The target is a META domain-containing protein from Pseudozobellia sp. WGM2.

Target sequence: MKHLKWLLLSGMLLMLSCNSDDSTTDEETDNKLIGTWELLRHENIDGGSANESPAGESPITITFSPDNNYTGSTQNNEFDGEFENDEQSIILTKFVTTAVSETEWGTTFYNALGESTQENNLNIVLQYAISSDSLFLKYNETRRMLLIQK

Starting binder: MEVEPIEVTAEDDVINLEVRIKLDDGTSYIEPVQLVKENGKYRVDVEPGQMFEVLEIAQEVVDELEAQQ

A model of the two together, with the target as the first chain:
């Protein structure tokens, strides 16, 4: 029994040597989500209908920071929390907001975040993709937000 | 689902709000909501899965309270 554990340990050690730290060290330094993004529109994933940001209203922005915190604002509110991401998903593990009544644009944004909540109801989970200066946040099966890097 | 405020208490920098949530099957329950004032504004930690309708009520309560000041 004890000799079998030693054989497994030797094999595991060789695999650890082949599995050097290359795969994990670049994610934090190359995280393209980090930065400030402005919401431009809500749109259908397959094209067609879109809701553009209104003229004359302060932009909605979100800033993702390297310390895994985010902050943002609408015309009437400020929000912040904690996030995690991998290559495909953003998880907002905390969402704290000021509680001022929103504009229609702000309400649509908050509702989109609410639609992206997983069935466990613990977190906001957004599927995302970054293309050039564009961030796409999918919040349901047919709709996404388009944000532009600032 | 129907959501209505049933109690609001304010003490210093804290608002305690209770909302009644009525489901389509006729059952109901009470959801407690706390807002804490920081830097001159009330803030709330939003439960993501259930509560953006409750956030609208919280926004209205804060607006009414601040209109009284």
């Amino acid at each position: 029994m004890k000799h079998l554990k030693w054989l497994l340990l030797s094999g595991m050690l060789l695999m650890l040597s082949c599995n050097s730290d290359d795969s994990t060290t670049d994610e934090e330094t190359d995280n393209k989500l980090i930065g400030t993004w402005e919401l431009l529109r809500h749109e259908n994933i397959d094209g067609g209908s879109a809701n553009e940001s209104p003229a004359g209203e302060s932009p909605i922005t979100i800033t993702f920071s390297p310390d895994n915190n985010y902050t943002g604002s609408t015309q009437n509110n400020e929000f912040d929390g904690e996030f995690e991401n991998d290559e495909q998903s953003i998880i907002l593990t905390k969402f704290v907001t000021t509680a001022v009544s929103e504009t229609e644009w702000g309400t649509t944004f908050y509702n989109a975040l609410g639609e992206s909540t997983q069935e466990n109801n613990l977190n906001i989970v957004l599927q995302y993709a970054i293309s050039s200066d564009s961030l796409f946040l999918k919040y349901n099966e047919t709709r996404r937000m388009l944000l532009i890097q600032k | 689902m129907e959501v209505e405020p049933i109690e609001v208490t304010a003490e210093d920098d804290v608002i305690n709000l209770e909302v009644r949530i009525k489901l389509d099957d006729g059952t109901s329950y009470i959801e407690p909501v706390q807002l804490v004032k920081e830097n001159g504004k009330y803030r709330v930690d939003v439960e993501p899965g259930q509560m953006f309708e409750v956030l609208e009520i919280a926004q209205e309560v804060v607006d009414e309270l601040e209109a009284q000041q």

All structures and binding effects here were predicted, not measured, and may be mistaken.

The first round tested Y42W+R43A in the binder's fourth strand. Y42 made a backbone hydrogen bond with target A99, while R43 formed a salt bridge with target D80 and lay against V96, T97 and T98. When introduced into this binder, the pair was predicted to impair binding severely. W42 kept the backbone bond, but A43 reached only T98, and binder F52 picked up target N111. Losing the salt bridge was a plausible cause, though the bulkier tryptophan may have contributed. The starting design remained the running best.

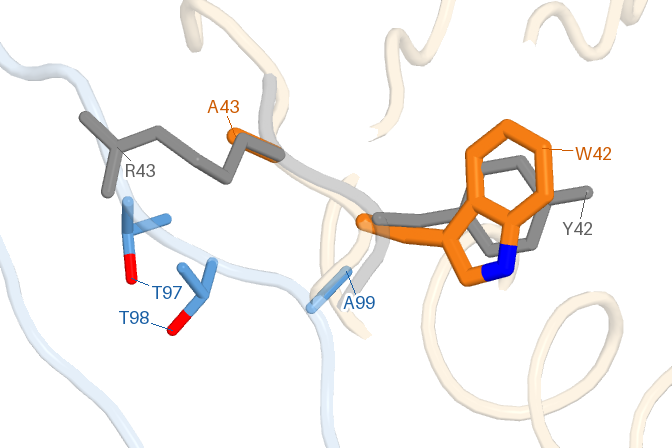
Y42W+R43A near target T97, T98 and A99, with the old binder laid onto the new pose, old side chains in gray, new ones in orange and target residues in blue. The close-ups each come from a single predicted structure, whose polar contacts are dashed; the text counts only contacts that most of the models share.

Round two introduced F52I in the binder's first helix, where the phenylalanine rested on Y110, L113 and G114 of a target helix. The computed verdict for binding was improvement, and F52I was carried forward. I52 touched target N111 and G114, while neighboring binder M51 gained contact with Y110. The smaller side chain probably let the two helices fit together more comfortably.

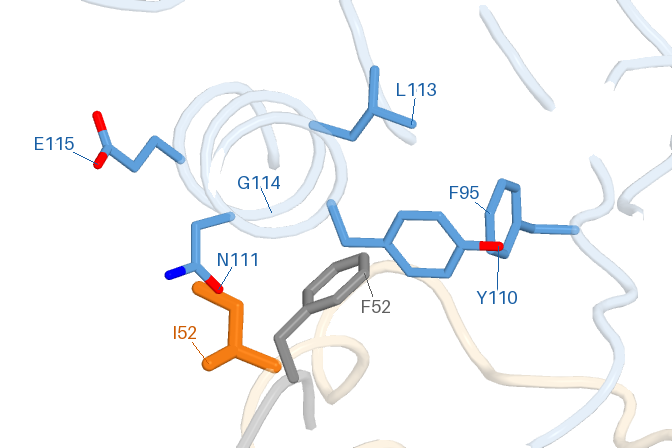
F52I beside target Y110, N111, L113 and G114.

Round three combined D24N+V46I. Binder D24 sat in a loop without lasting target contact, and V46, in the fourth strand, made a backbone hydrogen bond with target F95. Relative to the running best, the pair strengthened the predicted association, and both mutations were kept. N24 stayed clear of the target and I46 preserved the bond. Binder M51 gained target I124 and I52 gained E115, while R43 lost T97. The larger isoleucine may have adjusted the nearby packing, but this round alone could not assign the credit.

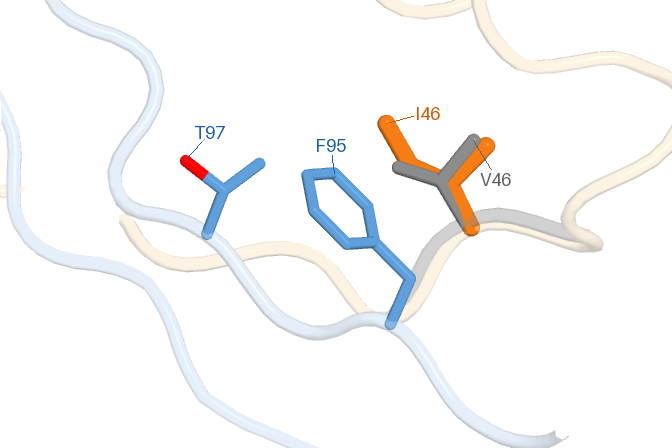
V46I beside target F95 and T97.

Round four tried E60R, at a position in the binder's first helix that had no stable contact with the target. The predicted affinity roughly equaled that of the running best, and the mutation was not kept. R60 found no partner either, which likely explained why reversing the charge mattered so little.

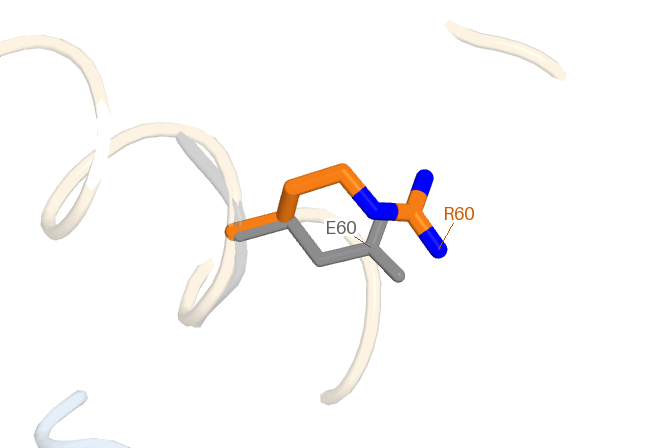
E60R, with no target residue near enough to be drawn.

Round five tested M51F in the same helix. The methionine nestled among target F95, Y110, L113 and I124, a hydrophobic patch. When introduced into this binder, M51F greatly impaired modelled binding and was dropped. F51 held no consistent target contact. Binder I52 traded E115 for Y110, and binder K41 lost a hydrogen bond to the backbone of target N76. A rigid ring probably could not fit the space that a flexible methionine had occupied.

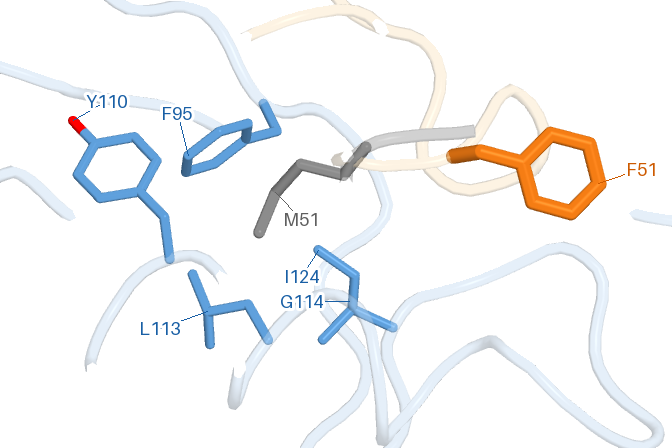
M51F near target F95, Y110, L113 and I124.

Round six returned to the fourth strand with R43F+D45V. Binder R43 paired with target D80 and touched T98, while D45 lay against V96. The computed verdict was severe impairment, so the running best stood. The variant could not be placed on the target with confidence, leaving no new contacts to interpret. Phenylalanine cannot form a salt bridge, which offered one explanation, but the effect of the valine could not be separated from it.

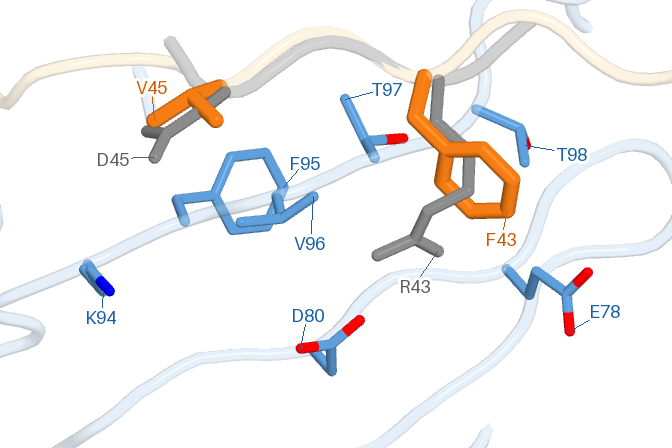
R43F+D45V with target D80, K94, V96 and T98.

Round seven tried M51L, replacing the methionine that contacted target F95, Y110, L113 and I124. Relative to the running best, M51L strengthened the predicted association and was adopted. L51 rested on target F95 and G114, and binder P48 gained T93. The shorter reach of leucine did not by itself explain the gain. Set beside M51F, however, the result suggested that this site suited a compact aliphatic side chain better than an aromatic ring.

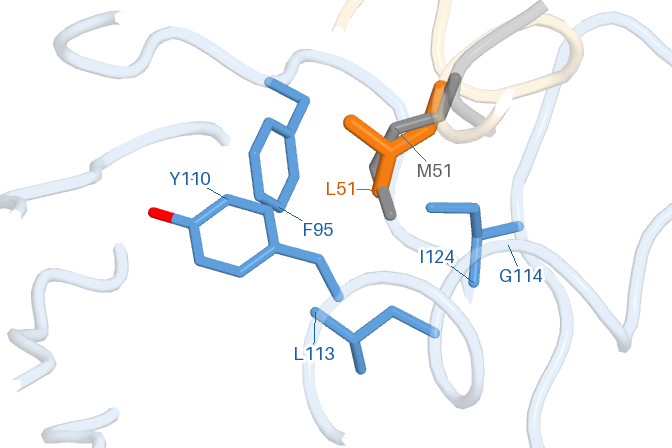
M51L among target F95, Y110, L113, G114 and I124.

Round eight paired R43H+A58G. Binder R43 still held its salt bridge to target D80 and its contact with T98, while A58, in the first helix, only grazed target A99. The predicted affinity trailed that of the running best by a wide margin, and the pair was discarded. No reliable binding arrangement emerged. Histidine is shorter than arginine and mostly uncharged at neutral pH, and glycine tends to destabilize helices, so either mutation could have been responsible.

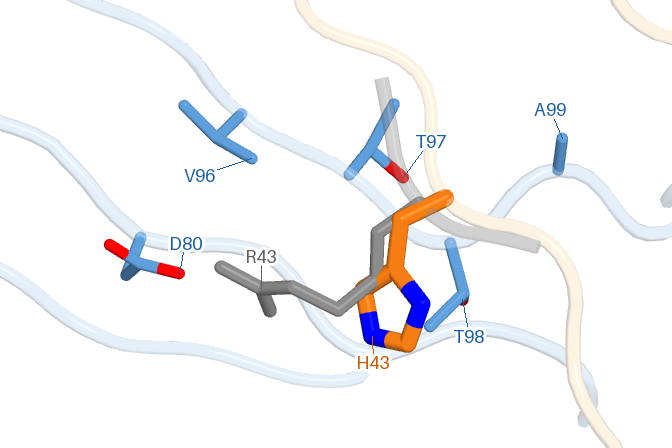
R43H near target D80, V96, T97 and T98.

Round nine tested L23H in the binder's second strand, where the leucine had no persistent target contact. When introduced into this binder, L23H had essentially no predicted effect on binding and was not retained. The histidine also failed to engage the target, so the position appeared to contribute little to recognition.

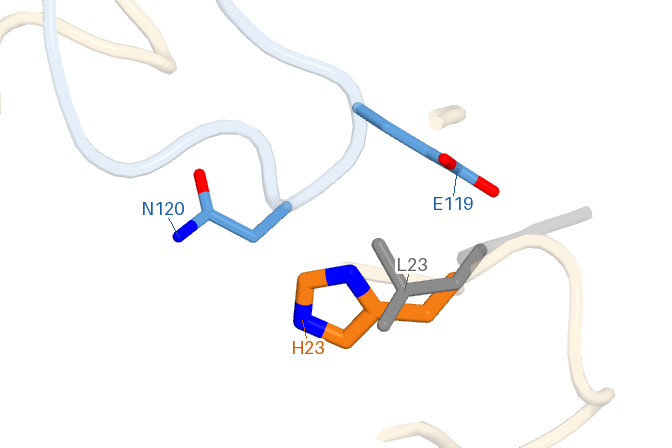
L23H with target E119 and N120.

Round ten introduced P48D in the loop following the binder's fourth strand. The proline was tucked against target T93, K94, N123 and I124. The computed verdict for binding was strong impairment, and the proline stayed. D48 touched only target L122. Binder K41 lost its bond to N76, L51 lost F95 and I52 lost N111. New contacts from binder R43 and L55 to target T97, and from I46 to F95, evidently did not compensate. The proline ring probably both filled its niche and fixed the shape of the loop, which a charged, more flexible residue could not do.

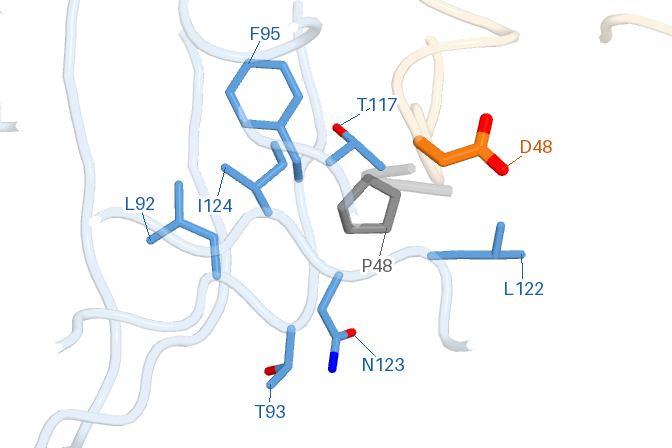
P48D near target T93, L122, N123 and I124.

Round eleven combined V14I+D45E. Binder V14, in the second strand, had no regular contact with the target, and D45 lay against target V96. Relative to the running best, the pair did not appreciably alter the predicted association, and neither mutation was kept. I14 remained out of contact, while the longer E45 touched target K94 as well as V96. Although the glutamate had reached a lysine, no salt bridge appeared in the model.

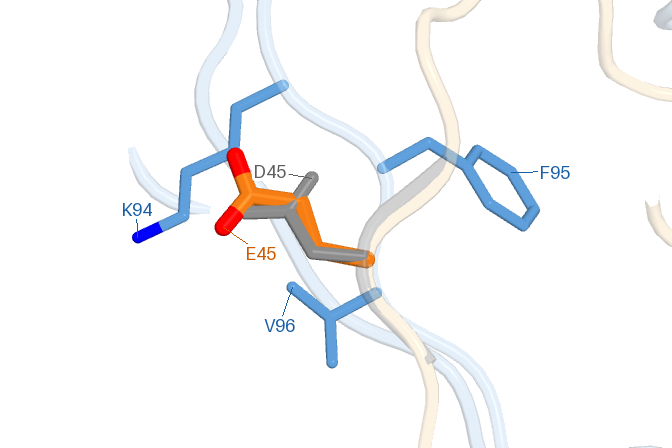
D45E beside target K94, F95 and V96.

Round twelve tried V44I+D45E, both in the fourth strand. Binder V44 made a backbone hydrogen bond with target T97, and D45 touched V96. The predicted affinity about equaled that of the running best, which stayed in place. I44 kept the bond and added packing against T97, and E45 again reached K94. Valine and isoleucine both favor strands, so the backbone pairing was probably equally well supported, while the extra contacts brought no evident benefit.

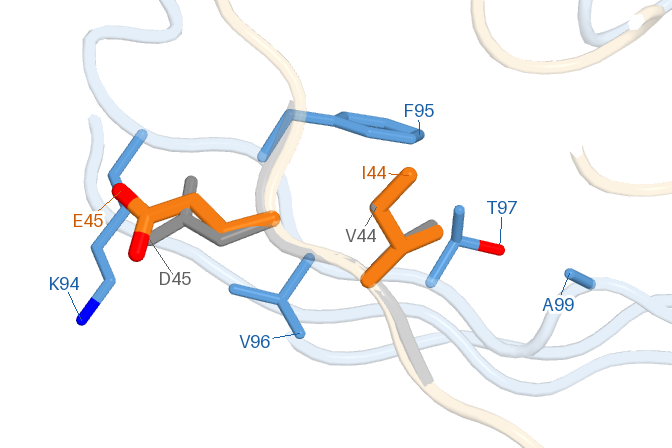
V44I+D45E along target K94, V96 and T97.

Round thirteen tested Y42H+L55Q. Binder Y42 was hydrogen bonded through its backbone to target A99, and L55, in the first helix, leaned on target Y110. When introduced into this binder, the pair impaired predicted binding and was set aside. Both contacts survived, and binder I46 gained T97, so the contacts did not explain the decline. A polar glutamine may have suited the aromatic Y110 less well than leucine, but the histidine could also have been at fault.

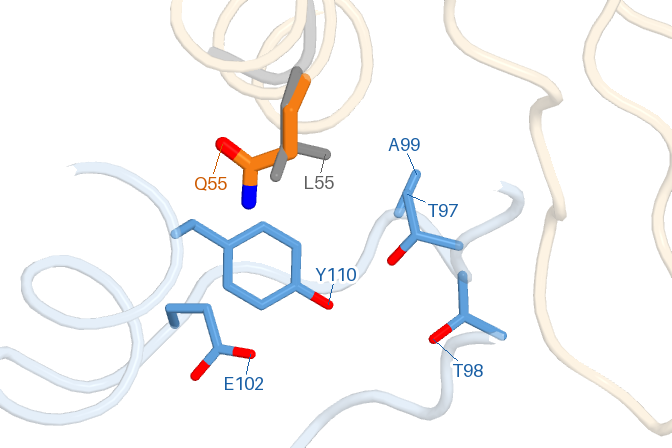
L55Q near target T97, A99 and Y110.

Round fourteen introduced P48I, replacing the loop proline that sat against target T93, K94, N123 and I124. The computed verdict was a large impairment, and the running best was unchanged. I48 merely brushed target N121 and L122. Binder G49 lost its backbone hydrogen bond with L122, K41 lost its bond to N76, and L51 lost F95. As with P48D, binder R43 and L55 gained T97 and I46 gained F95. Since charged and hydrophobic replacements fared similarly, the shape and backbone constraint of proline probably mattered more than hydrophobicity alone.

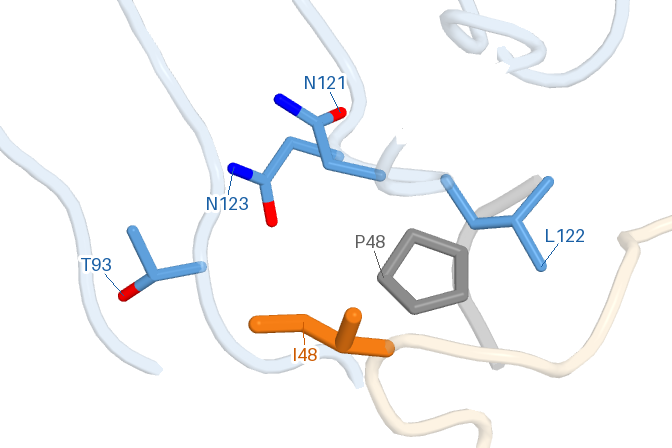
P48I near target T93, N121, L122 and N123, with the old binder laid onto the new pose.

Round fifteen tested D45E by itself, at the binder aspartate that touched target V96. Relative to the running best, it left the predicted association about the same and was not adopted. E45 once more contacted both K94 and V96. This implied that either acidic residue served here, and that V14I and V44I had been close to neutral too.

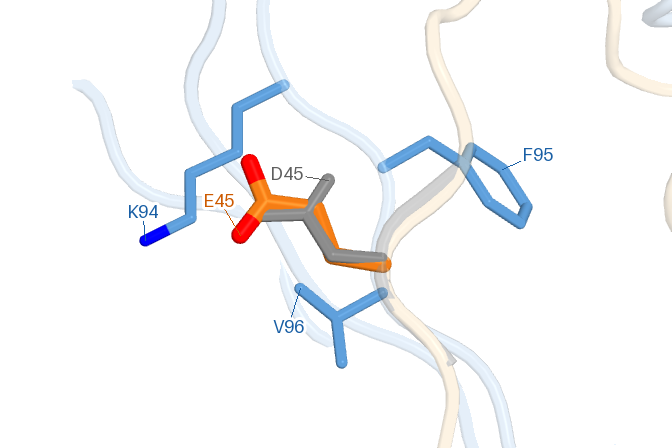
D45E next to target K94, F95 and V96.

Round sixteen combined L35A+A58G. Binder L35, in the third strand, and A58, in the first helix, each made only glancing contact with target A99. The predicted affinity fell far behind that of the running best, and the pair was rejected. The model gave no trustworthy placement on the target. With so little direct contact at stake, trimming these side chains may have weakened the binder's own fold. A58G had now appeared in two variants that fared this way, but never alone.

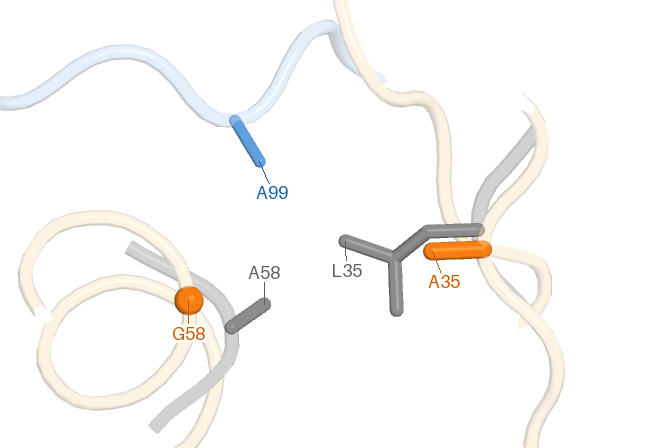
L35A+A58G near target A99, with the variant laid onto the earlier design's pose.

Round seventeen tried N24D, restoring the original residue at a binder loop position with no lasting target contact. When introduced into this binder, N24D had no appreciable effect on predicted binding, so N24 stayed. The aspartate likewise remained out of contact. This pointed to V46I as the likely source of the gain in round three.

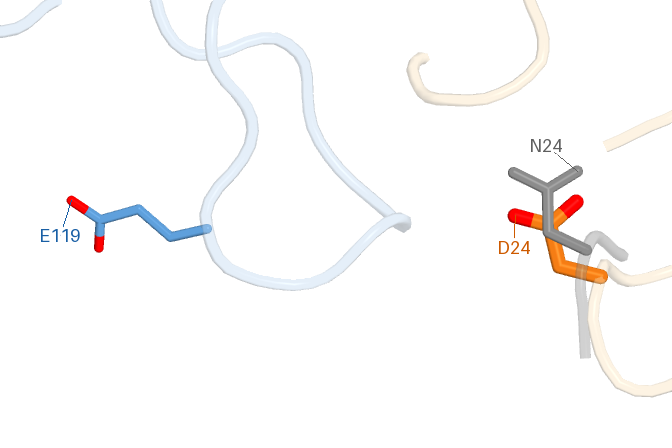
N24D with target E119.

The best design overall carried D24N+V46I+M51L+F52I. It had a confidently modelled interface and was predicted to bind far better than the starting design.

Final binder: MEVEPIEVTAEDDVINLEVRIKLNDGTSYIEPVQLVKENGKYRVDIEPGQLIEVLEIAQEVVDELEAQQ

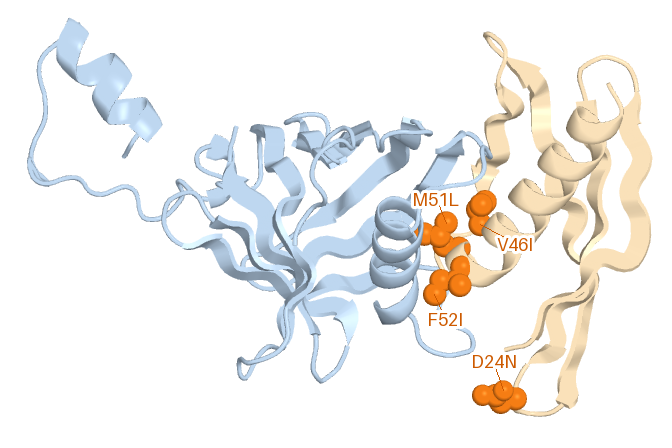
The whole final complex, with the target in pale blue, the binder in pale orange and the side chains that differ from the start as orange spheres.

Taken together, the predictions favored a binder that paired a strand with the target, using backbone hydrogen bonds from Y42, V44 and I46 to target A99, T97 and F95. Along that strand they favored isoleucine at 46 and accepted valine or isoleucine at 44 and either acidic residue at 45. Arginine at 43, bridging to target D80, looked worth preserving, although it was only ever replaced alongside another mutation. In the following loop, they favored proline at 48, with G49 bonded to the backbone of target L122.

On the binder's helix, the predictions favored medium-sized aliphatic side chains: leucine at 51 against target F95 and G114, isoleucine at 52 against N111 and G114, and, less certainly, leucine at 55 against Y110. Binder K41, Q59 and D63 added hydrogen bonds to target N76, V100 and S101, respectively, but were never varied. The mutations tried at binder positions 14, 23, 24 and 60 mattered little. The predictions argued against phenylalanine at 51 or 52, against replacing P48, and against combinations that removed R43 or placed glycine at helical position 58.